# Fitting an antibody to the strands of RaiA

The surface this antibody covers is mostly a run of β-strands, where small nonpolar side chains sit among histidines, lysines and glutamates. It belongs to an archaeal RaiA, the ribosome-associated translation inhibitor, and the binder is an Fv made of a VH and a VL domain. Every structure and every shift in binding here comes from computation, not measurement.

Target: MEEESRKLGGNIELSGFRDIDSSSMIVLKKIIGNHARRISELAKKMENLHIILKPIHQREKSEKYEVHAKVLDGGKVYASEAVDRNLFVAIDDVLKRVQREME

Starting design: VH: QITLKESGPTLVKPTQTLTLTCTVSGFSLTSYYVHWIRQPPGKALEWLGVISYSGKKYYNAAFMSRLTITKDNSKNQVVLTMNNMDPVDTATYYCARFDLDTYALDYWGQGTLVTVSS VL: DIQMTQSPSSLSASVGDRVTITCKASQDVKYILAWYQQKPGKAPKLLIYDAKYLHTGVPDRFSGSGYGTDFTFTISSLQPEDIATYFCQQGAQSPATFGQGTKLEIK

In silico complex, binder last:
Amino acid sequence: MEEESRKLGGNIELSGFRDIDSSSMIVLKKIIGNHARRISELAKKMENLHIILKPIHQREKSEKYEVHAKVLDGGKVYASEAVDRNLFVAIDDVLKRVQREME
Amino acid sequence: QITLKESGPTLVKPTQTLTLTCTVSGFSLTSYYVHWIRQPPGKALEWLGVISYSGKKYYNAAFMSRLTITKDNSKNQVVLTMNNMDPVDTATYYCARFDLDTYALDYWGQGTLVTVSS
Amino acid sequence: DIQMTQSPSSLSASVGDRVTITCKASQDVKYILAWYQQKPGKAPKLLIYDAKYLHTGVPDRFSGSGYGTDFTFTISSLQPEDIATYFCQQGAQSPATFGQGTKLEIK
């Protein structure tokens, strides 16, 4: 799963979303875009927002998504994690959590 | 195959300017950050600074007044310039790739020992 | 600056032993912590990132754990090729800082 990183523009990168269907990606991009505006307002010198969908650890019984968010802001990293059975919920949650770390 | 290699002088006199070049292969400088780190003999590694894929630069405040990092994406080169060298700056100098997926230095150059003496 | 303190500074162990190295950060670094191996005369090599994930190609006898300020690196069964210096590194706050290293030798 090398080179899974993709840029959404505006210093936003996604990794591990290779196998997510296009209709889900449309919704995800909207959720991410809304949060990115808020994150940009909280940041002082935002360099990057990176959202990582962790690979499933070969645990087929687990239908949960694990997502991480990292914001690089002026030499400081804000980081959060979230797990949920619903990918949209996990993404929304991880981005809310990283914002709270920045407040 | 990802490689980084430091090149430049190995002996520098006090007060002179050190220029080291990191030549990279197997990845694009438009996609990855490159860091400079040094290790004085028998001491811990010290982070010097970084240049981002977009060309933004961040320096360790301890070295900020004497340190410049630049790059040339088309030549696959990152250049460290350090002014006013002193014997305490004797160290092995490394360049290393930073990967946003790992938030770590995933590939390092072999390093070059720079000795600062009269 | 965040100071990283490793324990022990040196260690001798036999092949097959379980080896544990600890790293303590002076401030909360969450999980933004990496472990490196540096063999004599060689460049450092990334082993573990984000406190617990193995970098590509790293054998599963290596592991890491921790969050916040206290981190542990473990080799479950020491092999002859594991002779090296091991060090942790925090990336949560500029400047990135490294532990002083732990030299691991075979008895």

Binder residues carry a VH or VL label, and residues without one belong to the target. Numbering is sequential along each chain, not by an antibody scheme.

## 1. VH Y103->F + VL I32->N + VL Y53->E

How does this mutant bind compared with the starting design?

Result: It is predicted to bind more weakly. Originally, VH Y103 in CDR-H3 and VL I32 in CDR-L1 both rest against target K70 and V77, while VL Y53 in CDR-L2 hydrogen-bonds to E66. The edits remove a hydroxyl, make a nonpolar contact polar and add a negative charge. The mutant has no reliable bound model, and no single edit can be blamed.

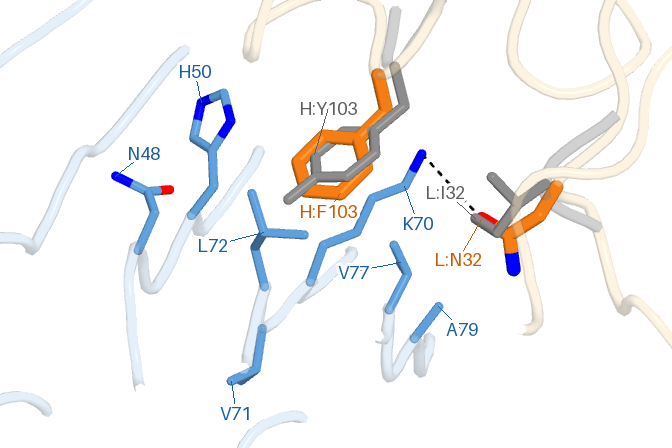
VH Y103->F and VL I32->N near K70, V77 and A79, with old side chains gray, new ones orange and target residues blue. The close-ups each come from a single predicted structure, whose polar contacts are dashed; the description keeps to bonds found in a majority of the models.

## 2. VL I32->L

If we introduce VL I32->L, does binding go down?

Result: No, predicted binding holds about steady. Leucine covers the same target residues as isoleucine, K70, V77 and A79, which suggests that either shape of hydrocarbon fits. New contacts from CDR-H2 to E47 and G74 bring no clear gain, so isoleucine stays.

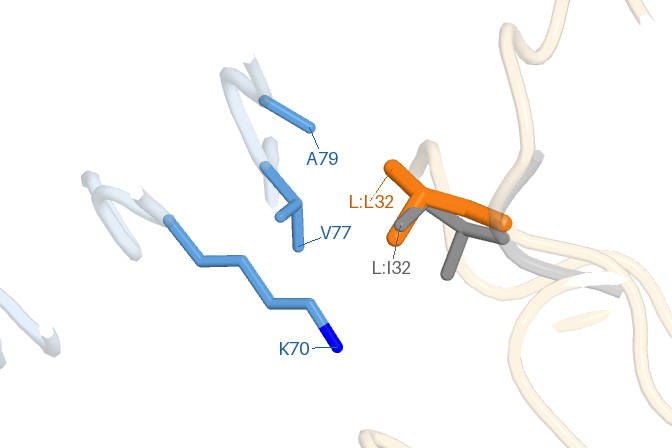
VL I32->L beside target K70, V77 and A79.

## 3. VH Y103->D

Would you expect VH Y103->D to loosen the binder's hold?

Result: Yes, the modelled hold loosens sharply. The tyrosine lies against target K70 and V77, and a ring suits both valine and the hydrocarbon stem of lysine. Aspartate might seem a good partner for K70, but it is probably too short and polar to replace that packing. Its own contacts remain uncertain.

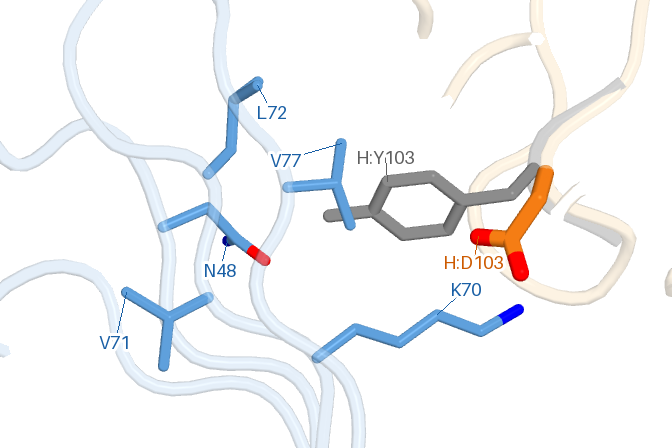
VH Y103->D laid onto the earlier design's pose, near target K70, L72 and V77.

## 4. VL Y53->E

Is there any binding benefit from VL Y53->E alone?

Result: None, it is a predicted liability. The tyrosine leans on target K54 and H68 and hydrogen-bonds to E66. The mutant cannot be placed with confidence, but glutamate plausibly gives up that packing while bringing a like charge toward E66.

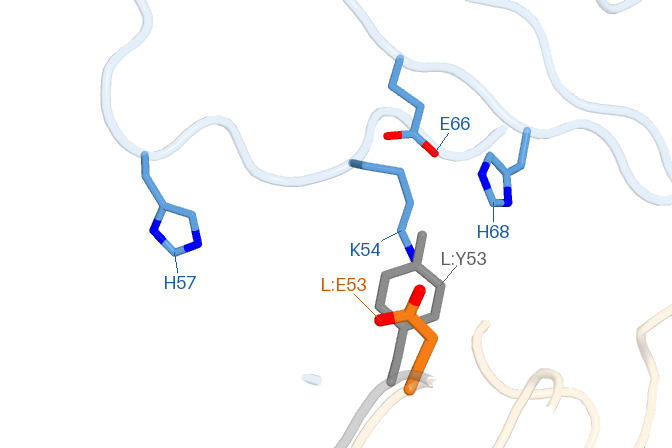
VL Y53->E among target K54, E66 and H68.

## 5. VH Y33->K + VH Y103->D + VL A92->L

If we swap in this mutant, does the binder hold on any differently?

Result: Yes, it is computed to lose much of its hold. In the starting design, VH Y33 in CDR-H1 hydrogen-bonds to target E47 and touches L72, and VL A92 in CDR-L3 pairs its backbone with that of V77. No dependable structure emerges for the mutant. VH Y103->D is very costly alone, so we learn little about the other two edits.

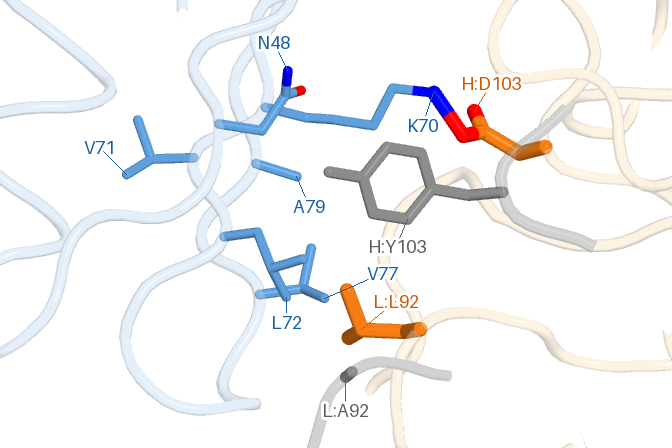
VH Y103->D and VL A92->L near target K70, L72 and V77.

## 6. VH T30->V

Would you expect VH T30->V to destabilise the complex?

Result: No, predicted stability stays about the same. This CDR-H1 position only grazes target K7 with either side chain, so trading a hydroxyl for a methyl probably has little to disturb. VH Y58 picks up a contact with G74, but the edit is not kept.

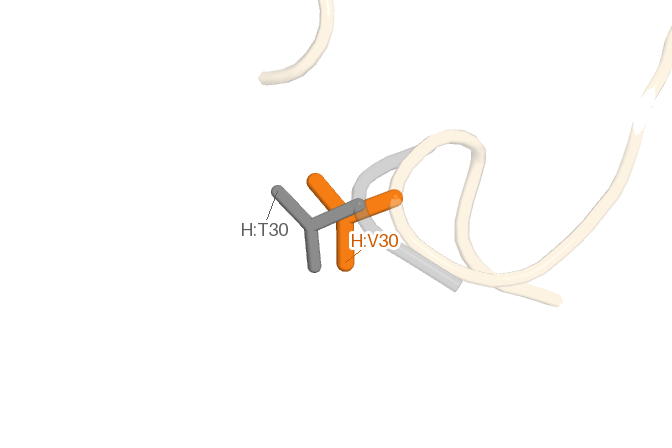
VH T30->V, with no target residue near enough to be drawn.

## 7. VH K56->G + VL Y53->R + VL S94->N

How does this mutant compare with the best design so far?

Result: It is predicted to bind about as well. The CDR-H2 glycine gives up the salt bridge from VH K56 to target E47. VL R53 forms a salt bridge with E66 and still lies against K54, though that brings two positive charges close. VL N94 in CDR-L3 keeps serine's backbone hydrogen bond to G75, and VH Y53 gains one to the backbone of E47. Gains and losses may cancel, and the starting design stays.

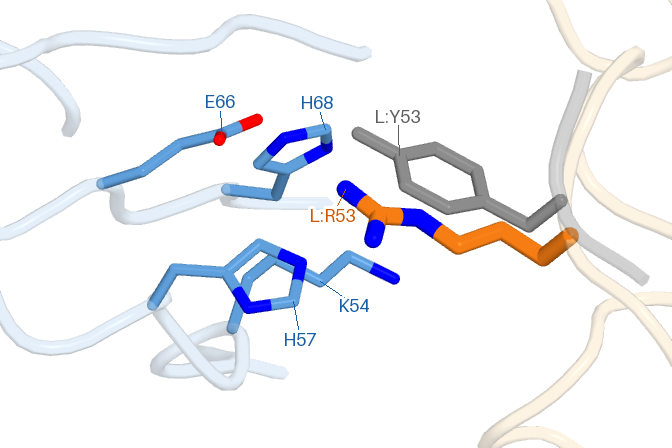
VL Y53->R among target K54, E66 and H68.

## 8. VH Y33->P + VH L100->D + VL Y53->F

Does binding go down with these three edits?

Result: Yes, predicted binding drops steeply, leaving no trustworthy pose. Proline cannot reproduce the hydrogen bond from VH Y33 to target E47 and may distort the loop. Aspartate puts a charge where VH L100 in CDR-H3 rests on H50, and phenylalanine lacks the hydroxyl that VL Y53 offers E66. Any of these could contribute.

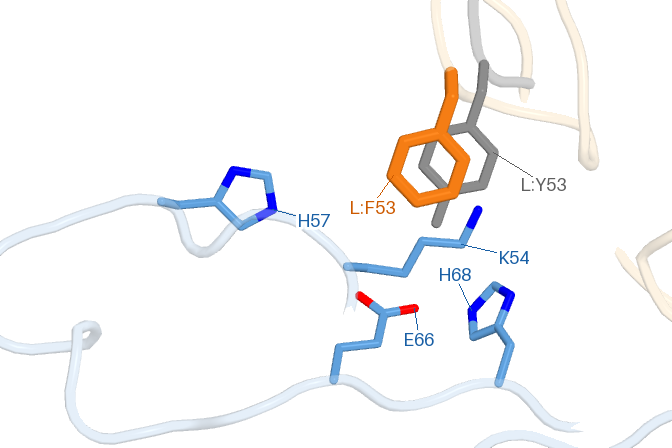
VL Y53->F beside target K54, E66 and H68.

## 9. VL Y31->K + VL Y53->V + VL S94->T

Would you expect this combination to loosen the binder's grip?

Result: Yes, the computed grip is far looser. VL Y31 in CDR-L1 spreads across target H68, K70, A79 and E81 and hydrogen-bonds to the backbone of S80. Losing both this ring and that of VL Y53 seems a likelier cause than altering VL S94, whose bond to G75 uses the backbone. The new contacts are too uncertain to check this.

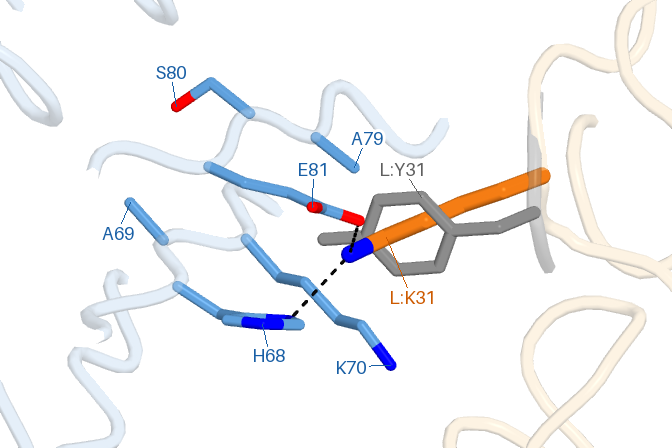
VL Y31->K near target H68, K70, A79 and E81.

## 10. VH Y103->R

Does VH Y103->R bring any binding benefit?

Result: None, it is a large predicted liability, with no settled bound structure. Arginine is long enough to offer some packing, but it brings a positive charge to where tyrosine meets target K70 and V77. Since aspartate also fares badly, the site appears to prefer an uncharged ring to a charge of either sign.

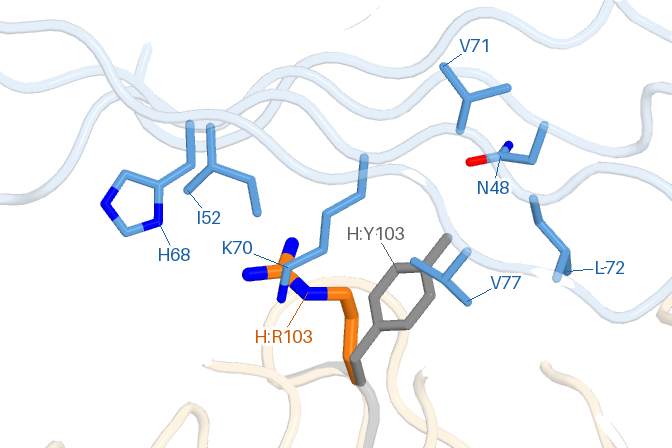
VH Y103->R laid onto the earlier design's pose, near target H68, K70 and V77.

## 11. VH Y58->H + VH L100->T + VL Q93->Y

With these edits swapped in, does the binder hold the target any differently?

Result: Yes, its modelled hold is much weaker. Histidine may not reach target E47 as VH Y58 in CDR-H2 does, and threonine offers H50 less nonpolar surface than leucine. VL Q93 in CDR-L3 only brushes G75, though tyrosine adds bulk there. The mutant's placement is unclear, and the three effects cannot be separated.

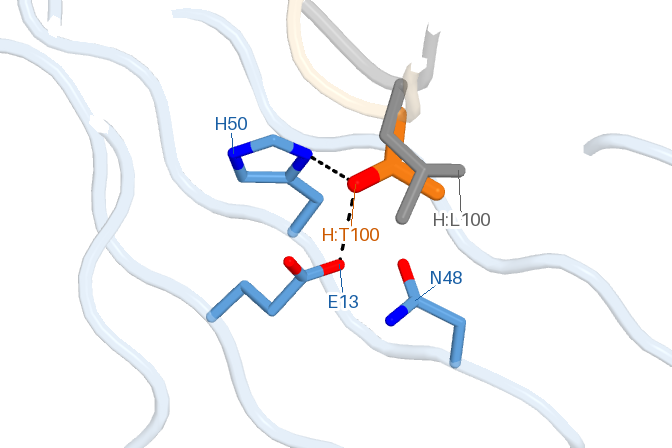
VH L100->T near target E13, N48 and H50.

## 12. VL Y31->L

Should we expect VL Y31->L to destabilise the complex?

Result: Yes, the complex is predicted to be strongly destabilised. No reliable model shows where leucine sits, but it lacks the flat ring that spans target H68, K70, A79 and E81, and it has no hydroxyl for the S80 backbone. Being hydrophobic is apparently not enough here.

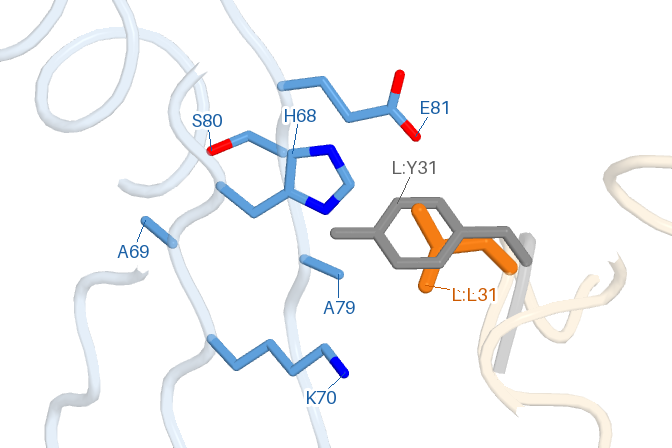
VL Y31->L beside target H68, K70, A79 and S80.

## 13. VL K30->N

How does the VL K30->N mutant bind compared with the best design so far?

Result: It is predicted to bind far more tightly. The CDR-L1 lysine forms a salt bridge with E101 on a target helix, whereas asparagine settles against A79 and hydrogen-bonds to its backbone. A short amide fixed to a strand may be worth more than a flexible ion pair.

Contacts also shift in CDR-H3. VH R97 gains a salt bridge to target E2 and VH D101 a backbone hydrogen bond to K70, although VH D99 now sits near the like charge of E2. This mutant becomes the best design so far.

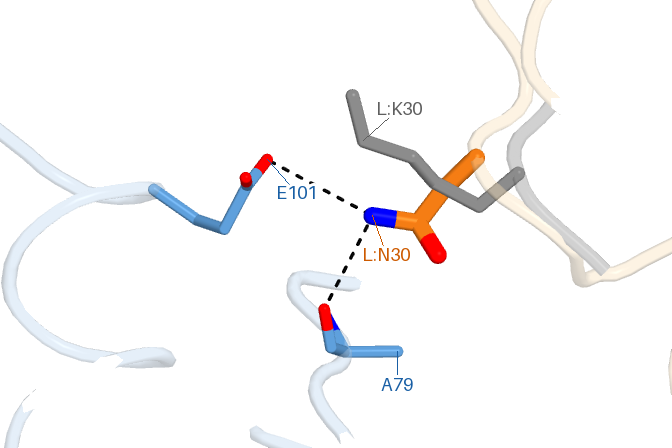
VL K30->N with target A79 and E101.

## 14. VH S28->R + VH Y32->R + VL A92->G

If we add these edits on top of VL K30->N, does binding go down?

Result: No, predicted binding goes up. In CDR-H1, VH R32 turns tyrosine's hydrogen bond with target E2 into a salt bridge, and VH R28 just skims E4, where serine has no lasting contact. VL G92 keeps the backbone bond to V77, and the close approach of VH D99 to E2 disappears. Positive charge plausibly suits the target's acidic N-terminus, though no edit is tested alone. All three carry forward.

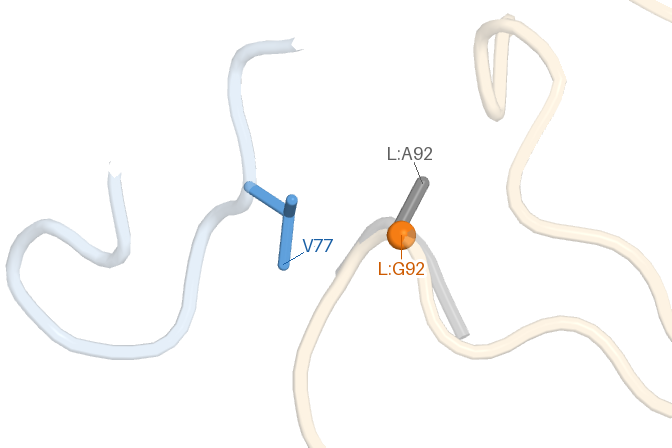
VL A92->G beside target V77.

## 15. VL I32->Y + VL G92->I + VL S94->T

Would you expect these edits to loosen the hold of the best design so far?

Result: Yes, the predicted hold loosens greatly. Beforehand, VL I32 fits against target K70, V77 and A79, while VL G92 and VL S94 make backbone hydrogen bonds to V77 and G75. Larger side chains may crowd this close approach, but there is no firm pose to confirm it. The edits are dropped.

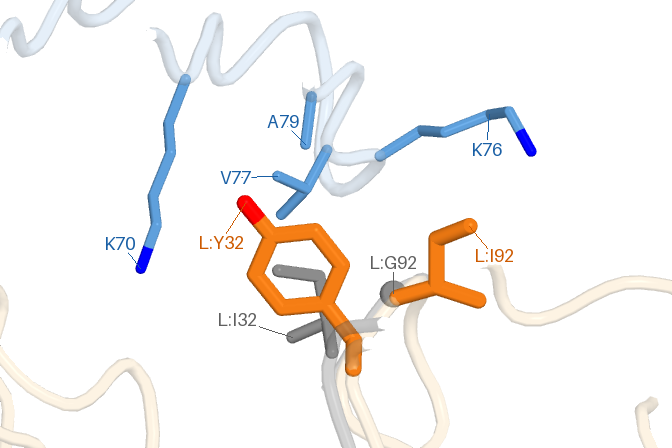
VL I32->Y and VL G92->I near target K70, K76, V77 and A79.

## What this target wants from a binder

The best design overall is mutant 14, which carries VH S28->R + VH Y32->R + VL K30->N + VL A92->G and is predicted to bind far better than the start.

Final design: VH: QITLKESGPTLVKPTQTLTLTCTVSGFRLTSRYVHWIRQPPGKALEWLGVISYSGKKYYNAAFMSRLTITKDNSKNQVVLTMNNMDPVDTATYYCARFDLDTYALDYWGQGTLVTVSS VL: DIQMTQSPSSLSASVGDRVTITCKASQDVNYILAWYQQKPGKAPKLLIYDAKYLHTGVPDRFSGSGYGTDFTFTISSLQPEDIATYFCQQGGQSPATFGQGTKLEIK

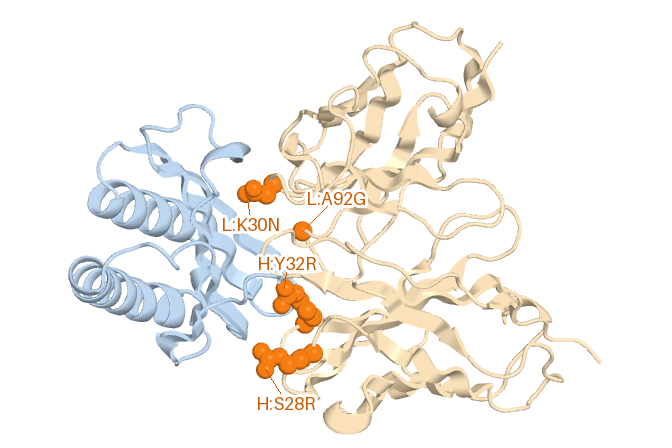
The final complex, with the target pale blue, the binder pale orange and side chains that differ from the start as orange spheres.

The predictions favor uncharged packing over target H68, K70, V77 and A79, with tyrosines at VH 103 and VL 31 and isoleucine or leucine at VL 32. Tyrosine also suits VL 53, beside K54 and E66, where arginine is tolerated in one combination. Around this core, the final model keeps VL D50 paired with K70, VH L100 and VH D101 on H50, VH Y53 on E13 and N48, and VH Y58 on E47.

They also favor hydrogen bonds to the target's backbone. Asparagine at VL 30, reaching A79, is the one gain traced to a single edit, and small residues at VL 92 and VL 94 pair with V77 and G75. Arginines in CDR-H1 facing E2 and E4 look helpful, though only tested as part of a group.

The predictions argue against a charge at VH 103, glutamate at VL 53 and losing the ring at VL 31. Less certainly, they also disfavor adding bulk at VL 32 and VL 92 together, or making VH 100 polar.